Biochemist: Which surface of the target is the antibody meant to cover?

Structural biologist: A mostly helical face, with a short loop and a neighbouring strand, on a RelE/StbE family addiction module toxin from an unclassified Parcubacteria bacterium. Every structure and outcome here is computed, and none has been tested experimentally.

Biochemist: The target sequence is: MASVKWSEDALKDLGRIDFVIAERIAAKVTWLEENFADIVPEKLHRDLSGLYKLRVGDYRVEYSVRGDFIIIEAVGHRRDIYRS

The starting antibody Fv is: VH: DVQLQESGPSLVKPSQTLSLTCSVTGDSITSRSWSWIRKFPGNRLEYMGYVSSSGLTLYNPSLKSRISITRDTSKNQYYLDLNSVTTEDTATYYCANGQLDYWGQGTLVTVSA VL: DIVLTQSPATLSVTPGNSVSLSCRASQSINSILHWYQQKSHESPRLLIKYASTLLSGIPSRFSGSGSGTDFTLSINSVETEDFGMYFCQQSFRSPMTFGGGTKLEIK

Predicted complex (target, then binder):
């Protein structure tokens, strides 16, 4: 069973997001945790960074998989998700 | 600066519909989500629901059959309707933005025969 | 629903002393917990997001910690303007819920 862990950076990202929207993001992350065995993770881009994405409306959750853990690395609006 | 102001009746009779208005200034009603929260006597807070920037709603399941949140973008206002009220609905009602960092000052609504 | 239990219900303190307020969740909410202050006749004021992130404009004497089920709001050297109600709130799972509050009052 995969288990979700939120990185410090991802929690700081959530701190900049509307609480109501952040609830939807957290719910989708919980869905990801519960259904991870039955999905094919979507890569963030065609690069081989080992990062995956989960879409939540206009927002994107970026995560990695390390052993039995799903590490939530970043959260952002899909138009604003550039490296800064 | 975003400001929110609740308005509506302070007294509602049981079985009636409680209707409140939140007037928003300093931001467009379509730019973010907007919430209703209430505080009962005894300091218990309850999140009632929201309307999103796209007009979608989410309601606390405890209120689902009785609550409606709507908005009027031309007036920059959003609304709470709570049907079939009882004395247990007596509370101070707050509107707030989706980040819950801007709140109206609250309006006390008493439900009494 | 996720129940947030705050303790103590009332905390009496002399200004200048430090205090800690507890919030316990009925199940893990990771770090998705927020803290509010509400003074008499005022609206709630958001102090801390996601357990430990202090909002801009909030005095640095406020801090938050915890994850999972146990969370703490700390106030170093309480000032007279700090008296009032304090609430925790989770946004981990719908519906969002608040704790029952802790009243911080002058000793």
């Amino acid at each position: 069973m995969a288990s979700v862990k939120w990185s410090e950076d991802a929690l700081k990202d959530l701190g900049r997001i509307d609480f109501v929207i952040a609830e939807r993001i957290a719910a989708k992350v919980t869905w990801l945790e519960e259904n991870f065995a039955d999905i094919v993770p979507e890569k963030l881009h065609r690069d081989l960074s080992g990062l995956y994405k989960l879409r939540v409306g206009d927002y994107r959750v970026e995560y990695s998989v390390r052993g039995d853990f799903i590490i939530i690395e970043a959260v952002g609006h899909r138009r604003d998700i550039y490296r800064s | 600066d975003v400001q929110l102001q609740e308005s509506g009746p302070s007294l509602v009779k049981p079985s009636q519909t409680l209707s409140l208005t939140c007037s928003v200034t300093g931001d467009s009603i379509t730019s973010r989500s907007w919430s209703w929260i209430r505080k009962f006597p005894g300091n218990r807070l309850e999140y009632m629901g929201y309307v999103s920037s796209s007009g979608l709603t989410l309601y606390n399941p405890s209120l689902k059959s009785r609550i409606s949140i709507t908005r009027d973008t031309s007036k920059n206002q959003y609304y709470l309707d709570l049907n079939s009220v009882t004395t247990e609905d007596t509370a101070t009602y707050y509107c707030a933005n989706g980040q819950l960092d801007y709140w109206g000052q609250g309006t006390l609504v008493t439900v009494s025969a | 629903d996720i129940v947030l239990t705050q303790s103590p219900a009332t905390l009496s303190v002399t200004p200048g002393n430090s205090v800690s307020l507890s919030c316990r969740a009925s199940q893990s909410i990771n770090s998705i917990l927020h803290w509010y202050q509400q003074k008499s006749h005022e609206s709630p004021r958001l102090l801390i997001k996601y357990a430990s992130t202090l909002l801009s404009g909030i005095p640095s004497r406020f801090s938050g910690s915890g994850s999972g089920t146990d969370f703490t709001l700390s106030i170093n050297s309480v000032e007279t303007e700090d008296f009032g109600m304090y609430f925790c709130q989770q946004s981990f799972r719908s519906p969002m819920t608040f704790g029952g509050g802790t009243k911080l009052e002058i000793k």

Structural biologist: Numbering runs sequentially along each chain, without an antibody scheme. This Fv is the initial parent sequence, and it has no reliable predicted pose.

Biochemist: Do heavy-chain S33E, Y50R and G98T with light-chain S94K compromise recognition of the target?

Structural biologist: Yes, predicted recognition is worse. Neither design has a dependable pose, so contacts cannot explain why. The parent sequence stays.

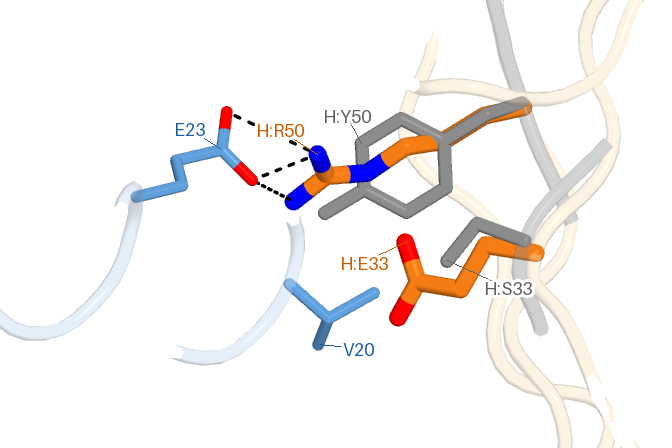
Heavy-chain S33E and Y50R near target V20 and E23, old binder overlaid on the new pose, with old side chains gray, new ones orange and target residues blue. In every panel, a dashed line is a polar contact in that particular model; the text goes by what most predictions agree on, which may be fewer bonds.

Biochemist: With heavy-chain L56E, would the binder hold the target more firmly?

Structural biologist: Yes, far more firmly in the prediction. A defined pose emerges, with the new CDR-H2 glutamate forming a salt bridge to target R24. That charge pairing, impossible for leucine, probably anchors the binder. This becomes the parent sequence.

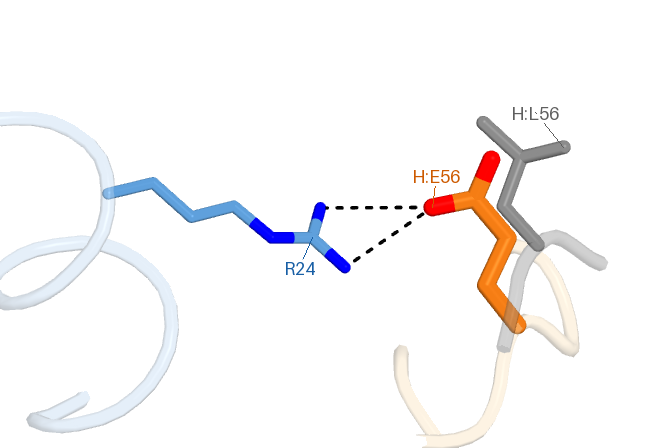
Heavy-chain L56E with target R24.

Biochemist: Suppose I say light-chain Y50K would impair recognition. True?

Structural biologist: True, predicted recognition suffers badly. The CDR-L2 tyrosine lies against target L11, L14, G15 and F19, and with lysine no clear pose remains. A charged, flexible side chain probably covers this nonpolar patch poorly.

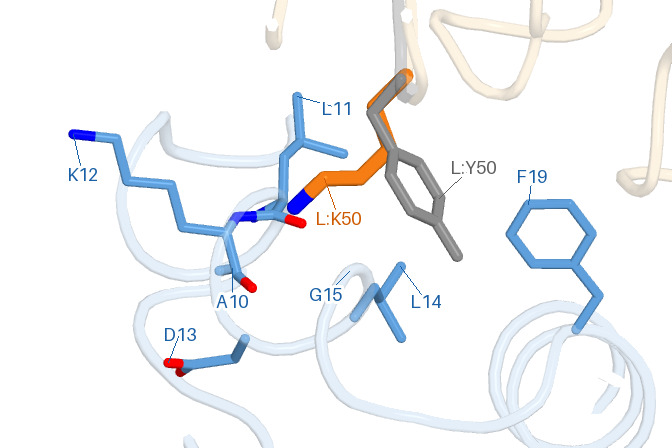
Light-chain Y50K overlaid on the earlier pose, near target L11, L14, G15 and F19.

Biochemist: Would heavy-chain R32Y, S33D and Y50L with light-chain S94N mature affinity?

Structural biologist: No, predicted affinity erodes sharply, and the pose becomes uncertain. In the parent sequence, heavy-chain S33 hydrogen-bonds through its backbone to target D18, heavy-chain Y50 bonds to target R24, and light-chain S94 to target E23. Aspartate beside target D18 might be repelled, but no edit is isolated.

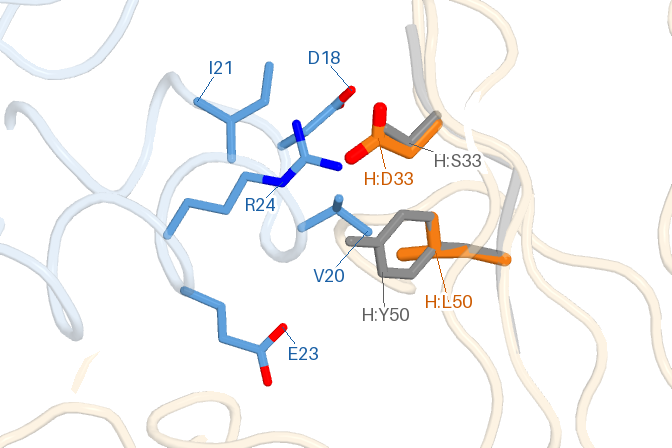
Heavy-chain S33D and Y50L overlaid on the earlier pose, near target D18, V20, E23 and R24.

Biochemist: Do heavy-chain R32F, Y50E and L58Y with light-chain F92Y compromise recognition?

Structural biologist: Yes, severely in the model, leaving no trustworthy pose. Heavy-chain Y50 rests on target V20, while the other replaced residues make marginal contact at most. That makes losing the tyrosine a suspect, though unproven.

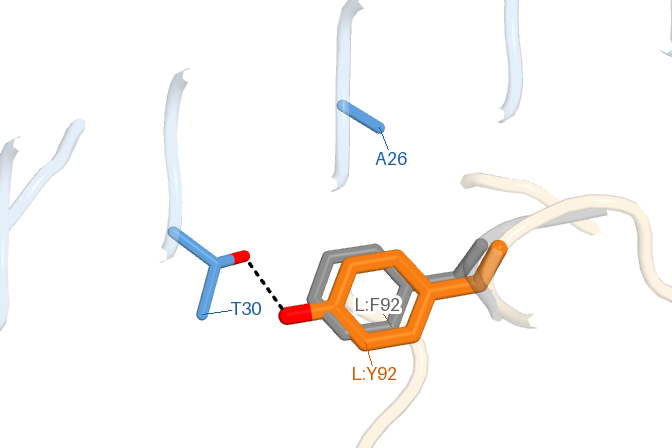
Light-chain F92Y with target A26 and T30.

Biochemist: Would heavy-chain G98L give a firmer hold?

Structural biologist: No, a much weaker predicted hold, without a settled pose. This CDR-H3 glycine makes a backbone-to-backbone hydrogen bond with target F19. So close an approach probably leaves no room for leucine.

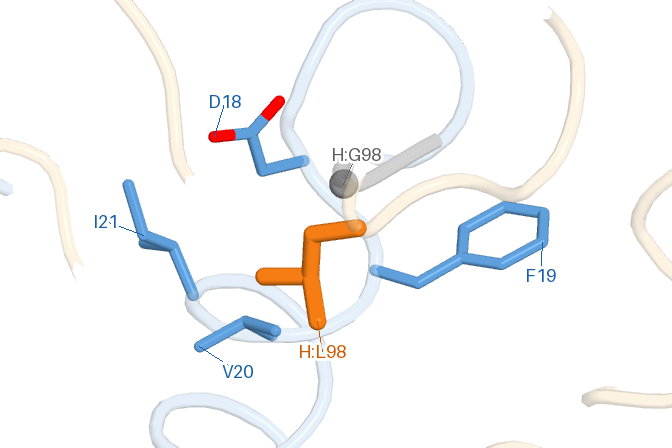
Heavy-chain G98L overlaid on the earlier pose, near target D18, F19 and V20.

Biochemist: Heavy-chain R32T, Y50K and S52N with light-chain M96G would impair recognition. True?

Structural biologist: True, the predicted loss is large, and the binder cannot be placed reliably. Glycine removes the light-chain methionine that touches target F19, and heavy-chain K50 would bring positive charge near target R24. Either could contribute.

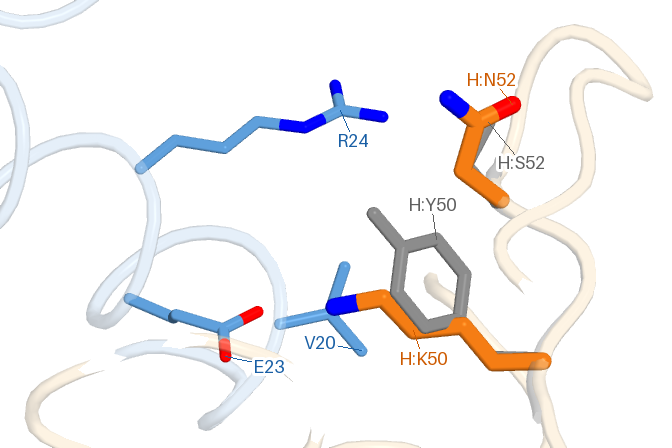
Heavy-chain Y50K and S52N overlaid on the earlier pose, near target V20, E23 and R24.

Biochemist: Is heavy-chain Y50Q alone an affinity-maturing edit?

Structural biologist: No, computed affinity falls steeply, with no convincing pose. Glutamine can hydrogen-bond, but apparently cannot replace a tyrosine that both covers target V20 and reaches target R24.

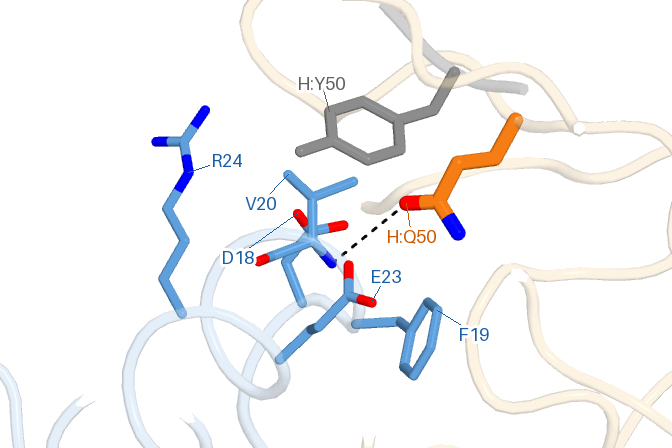
Heavy-chain Y50Q with target F19, V20, E23 and R24.

Biochemist: Does heavy-chain Y50F compromise recognition?

Structural biologist: Yes, heavily, according to the prediction. The ring contacts target F19 and V20, but the hydrogen bond to target R24 is gone. Heavy-chain L100 and light-chain H34 and Y50 also lose contact with target F19. The hydroxyl may help seat the interface, since a ring alone falls short.

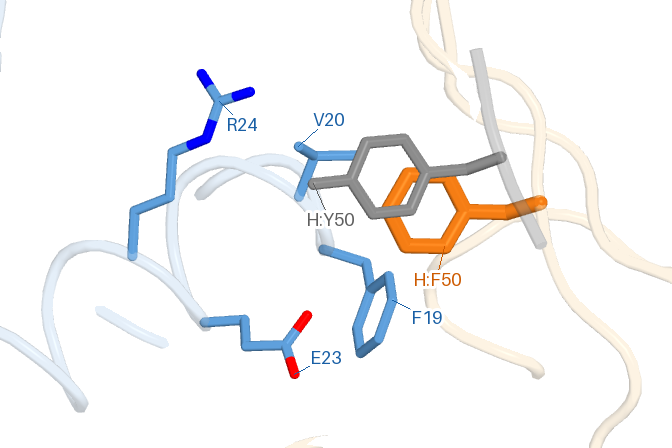
Heavy-chain Y50F with target F19, V20 and R24.

Biochemist: With light-chain I32F, would the binder hold on more firmly?

Structural biologist: Yes, it is predicted to. In CDR-L1, isoleucine reaches only target W6, whereas phenylalanine also covers L14 and A26, and light-chain F92 settles against target A26. Filling this hydrophobic surface seems to outweigh losing heavy-chain contacts with target V20 and I17. This is the new parent sequence.

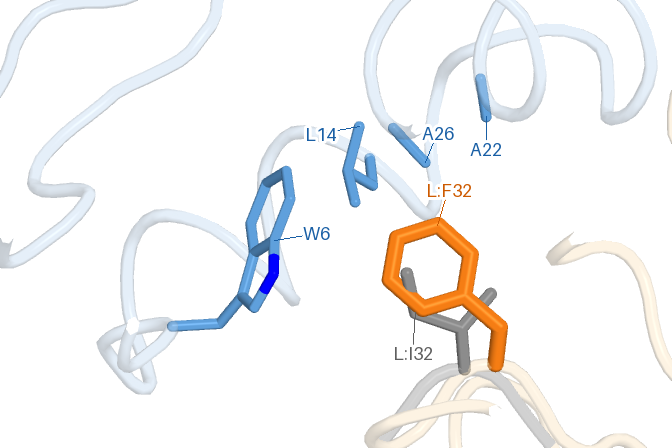
Light-chain I32F with target W6, L14 and A26.

Biochemist: Heavy-chain Q99H and L100V with light-chain Y50V and M96F would impair recognition. True?

Structural biologist: True, greatly, in the model. Heavy-chain H99 adds contact with target D18 and light-chain F96 with target E23, but light-chain V50 misses target G15 and F19, which tyrosine covers. That lost coverage may matter, though the edits cannot be separated.

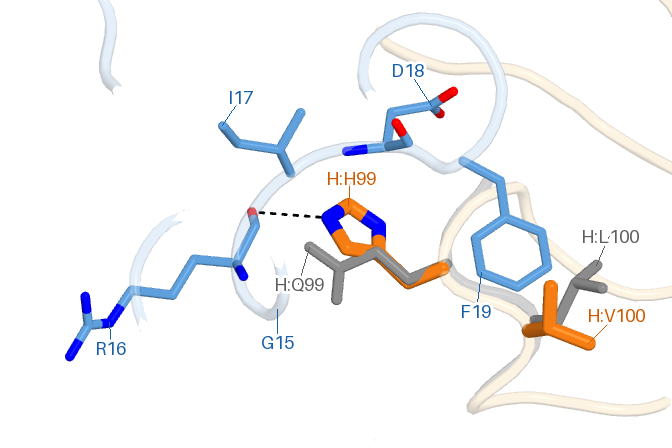
Heavy-chain Q99H and L100V with target R16, I17, D18 and F19.

Biochemist: Would light-chain T53Q count as affinity-maturing?

Structural biologist: No, predicted affinity stays flat. Threonine makes no lasting contact, while the longer CDR-L2 glutamine hydrogen-bonds to the backbone of target L11. Such a bond may merely replace one with water. The parent sequence is unchanged.

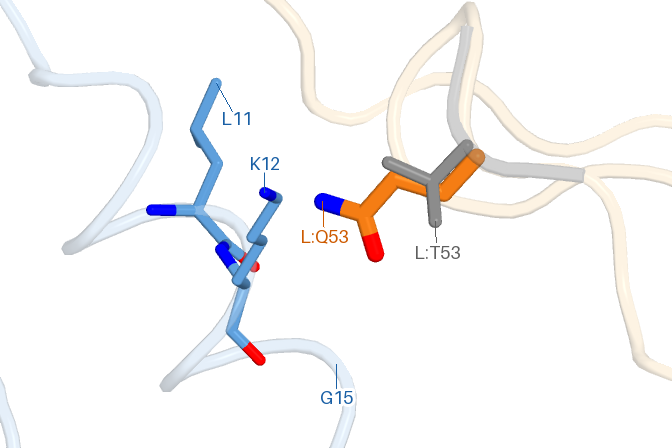
Light-chain T53Q with target L11, K12 and G15.

Biochemist: Do heavy-chain R32Q and L100M with light-chain N30H and T53Q compromise recognition?

Structural biologist: No, predicted recognition improves. Light-chain H30 spans target V4 and W6, where asparagine meets only W6, and light-chain Q53 again bonds to target L11. Heavy-chain M100 keeps leucine's contact with target F19, and heavy-chain Q32, like arginine, just grazes target D18. The histidine's wider coverage may help, but credit belongs to the set, which all enters the parent sequence.

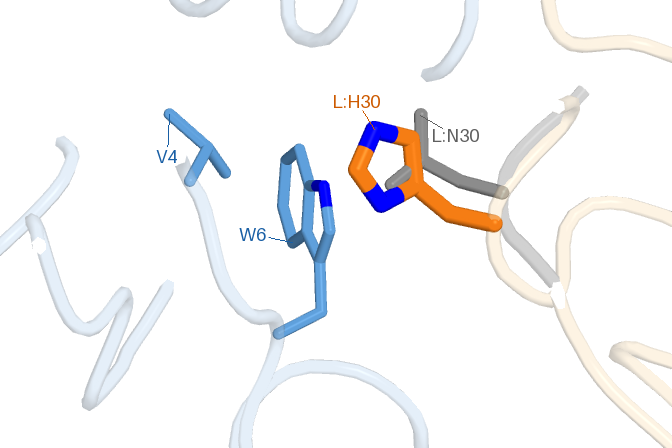
Light-chain N30H with target V4 and W6.

Biochemist: Would heavy-chain Q99K tighten the hold?

Structural biologist: No, the predicted hold is about as firm as before. Lysine keeps glutamine's hydrogen bond to the backbone of target R16 and leans on R16 and I17, while light-chain K49 loses contact with target F19. These shifts may cancel, and the parent sequence keeps glutamine.

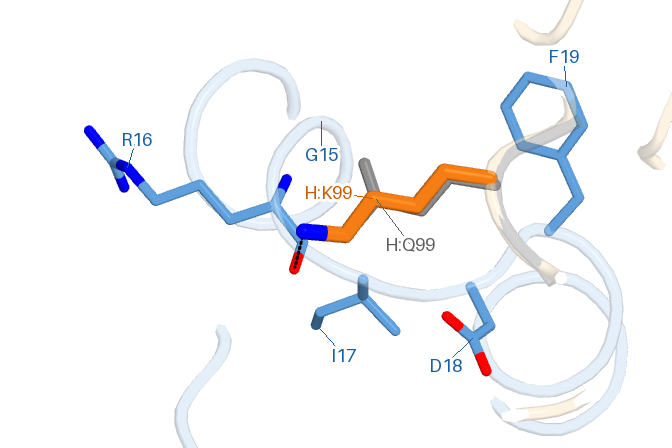
Heavy-chain Q99K with target R16, I17 and F19.

Biochemist: Heavy-chain Y50T, L58F and Q99V with light-chain K49Y would impair recognition. True?

Structural biologist: True, the modelled decline is large, with no secure pose. Heavy-chain Y50 is replaced again, and valine's side chain cannot hydrogen-bond to target R16. Also gone is light-chain K49, a framework residue that bonds to the backbone of target G15 and touches F19. The blame cannot be apportioned.

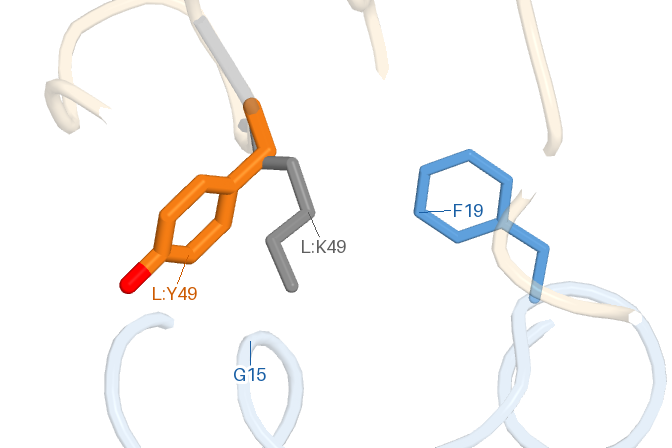
Light-chain K49Y overlaid on the earlier pose, near target G15 and F19.

Biochemist: Would heavy-chain Q99Y with light-chain S31Y, H34L and Q89V mature affinity?

Structural biologist: No, predicted affinity drops sharply. Heavy-chain Y99 bonds to the backbone of target L14 and I17 instead of R16, and light-chain Y31 adds target W6. But target F19 loses its contacts with light-chain positions 34, 49 and 89 and heavy-chain M100, plus its backbone bond to heavy-chain G98. The new contacts apparently cannot compensate.

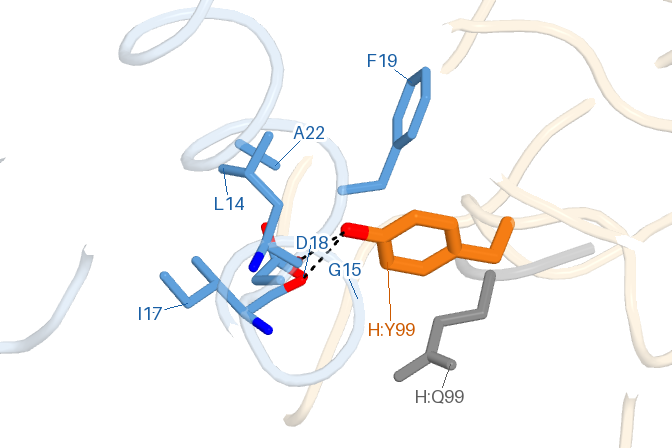
Heavy-chain Q99Y, old binder overlaid on the new pose, near target L14, I17, D18 and F19.

Biochemist: Does light-chain S91Y compromise recognition?

Structural biologist: No, predicted recognition is essentially unaffected. In CDR-L3, serine touches target F19, and tyrosine extends to V20 and E23. The contacts do not explain why this brings no gain. The parent sequence retains serine.

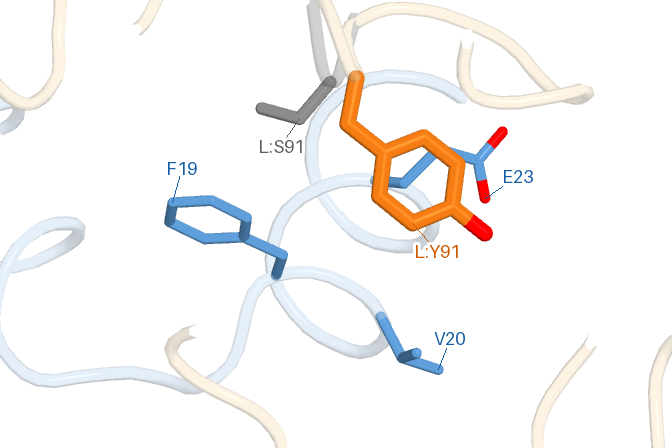
Light-chain S91Y with target F19, V20 and E23.

Biochemist: With light-chain S31G, would the binder hold on more firmly?

Structural biologist: No, about as firmly in the prediction. Glycine gives up most of serine's contact with target L11, but light-chain Y50 picks that residue up, perhaps compensating. The edit is not kept.

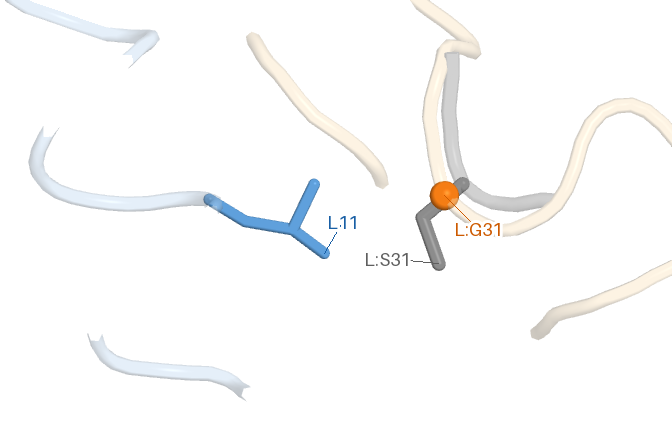
Light-chain S31G with target L11.

Biochemist: Which design is best overall?

Structural biologist: The one carrying heavy-chain R32Q, L56E and L100M with light-chain N30H, I32F and T53Q. It is predicted to bind far better than the start, with a confidently modelled interface.

Its sequence is: VH: DVQLQESGPSLVKPSQTLSLTCSVTGDSITSQSWSWIRKFPGNRLEYMGYVSSSGETLYNPSLKSRISITRDTSKNQYYLDLNSVTTEDTATYYCANGQMDYWGQGTLVTVSA VL: DIVLTQSPATLSVTPGNSVSLSCRASQSIHSFLHWYQQKSHESPRLLIKYASQLLSGIPSRFSGSGSGTDFTLSINSVETEDFGMYFCQQSFRSPMTFGGGTKLEIK

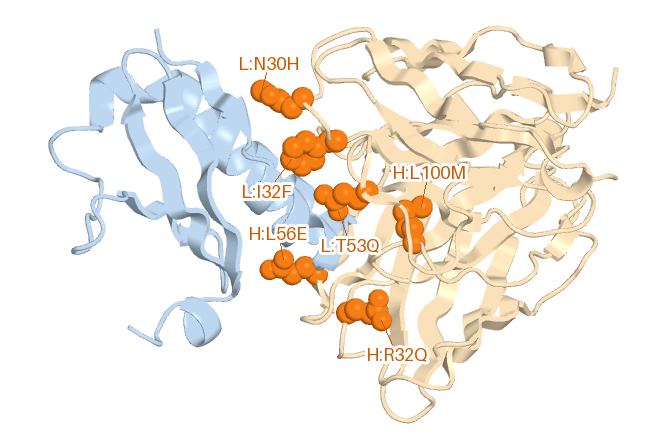
The final complex, target pale blue and binder pale orange, with side chains that differ from the start as orange spheres.

Biochemist: What does this target want from a binder?

Structural biologist: The predictions favor enclosing target F19 with heavy-chain M100 and light-chain H34, K49, Y50, S91 and M96, while glycine at heavy-chain 98 bonds to its backbone. They favor glutamate at heavy-chain 56 facing target R24, tyrosine at heavy-chain 50 over target V20, and tyrosine at light-chain 50 over target L14 and G15. Phenylalanine at light-chain 32 suits target W6, L14 and A26, and histidine at light-chain 30 may usefully extend that coverage.

Heavy-chain 99 accepts glutamine or lysine, both bonding to the target backbone, and light-chain 31, 53 and 91 tolerate the single edits tried. The predictions argue against replacing either tyrosine at position 50, adding bulk at heavy-chain 98, or gaining contacts elsewhere at the cost of those around target F19.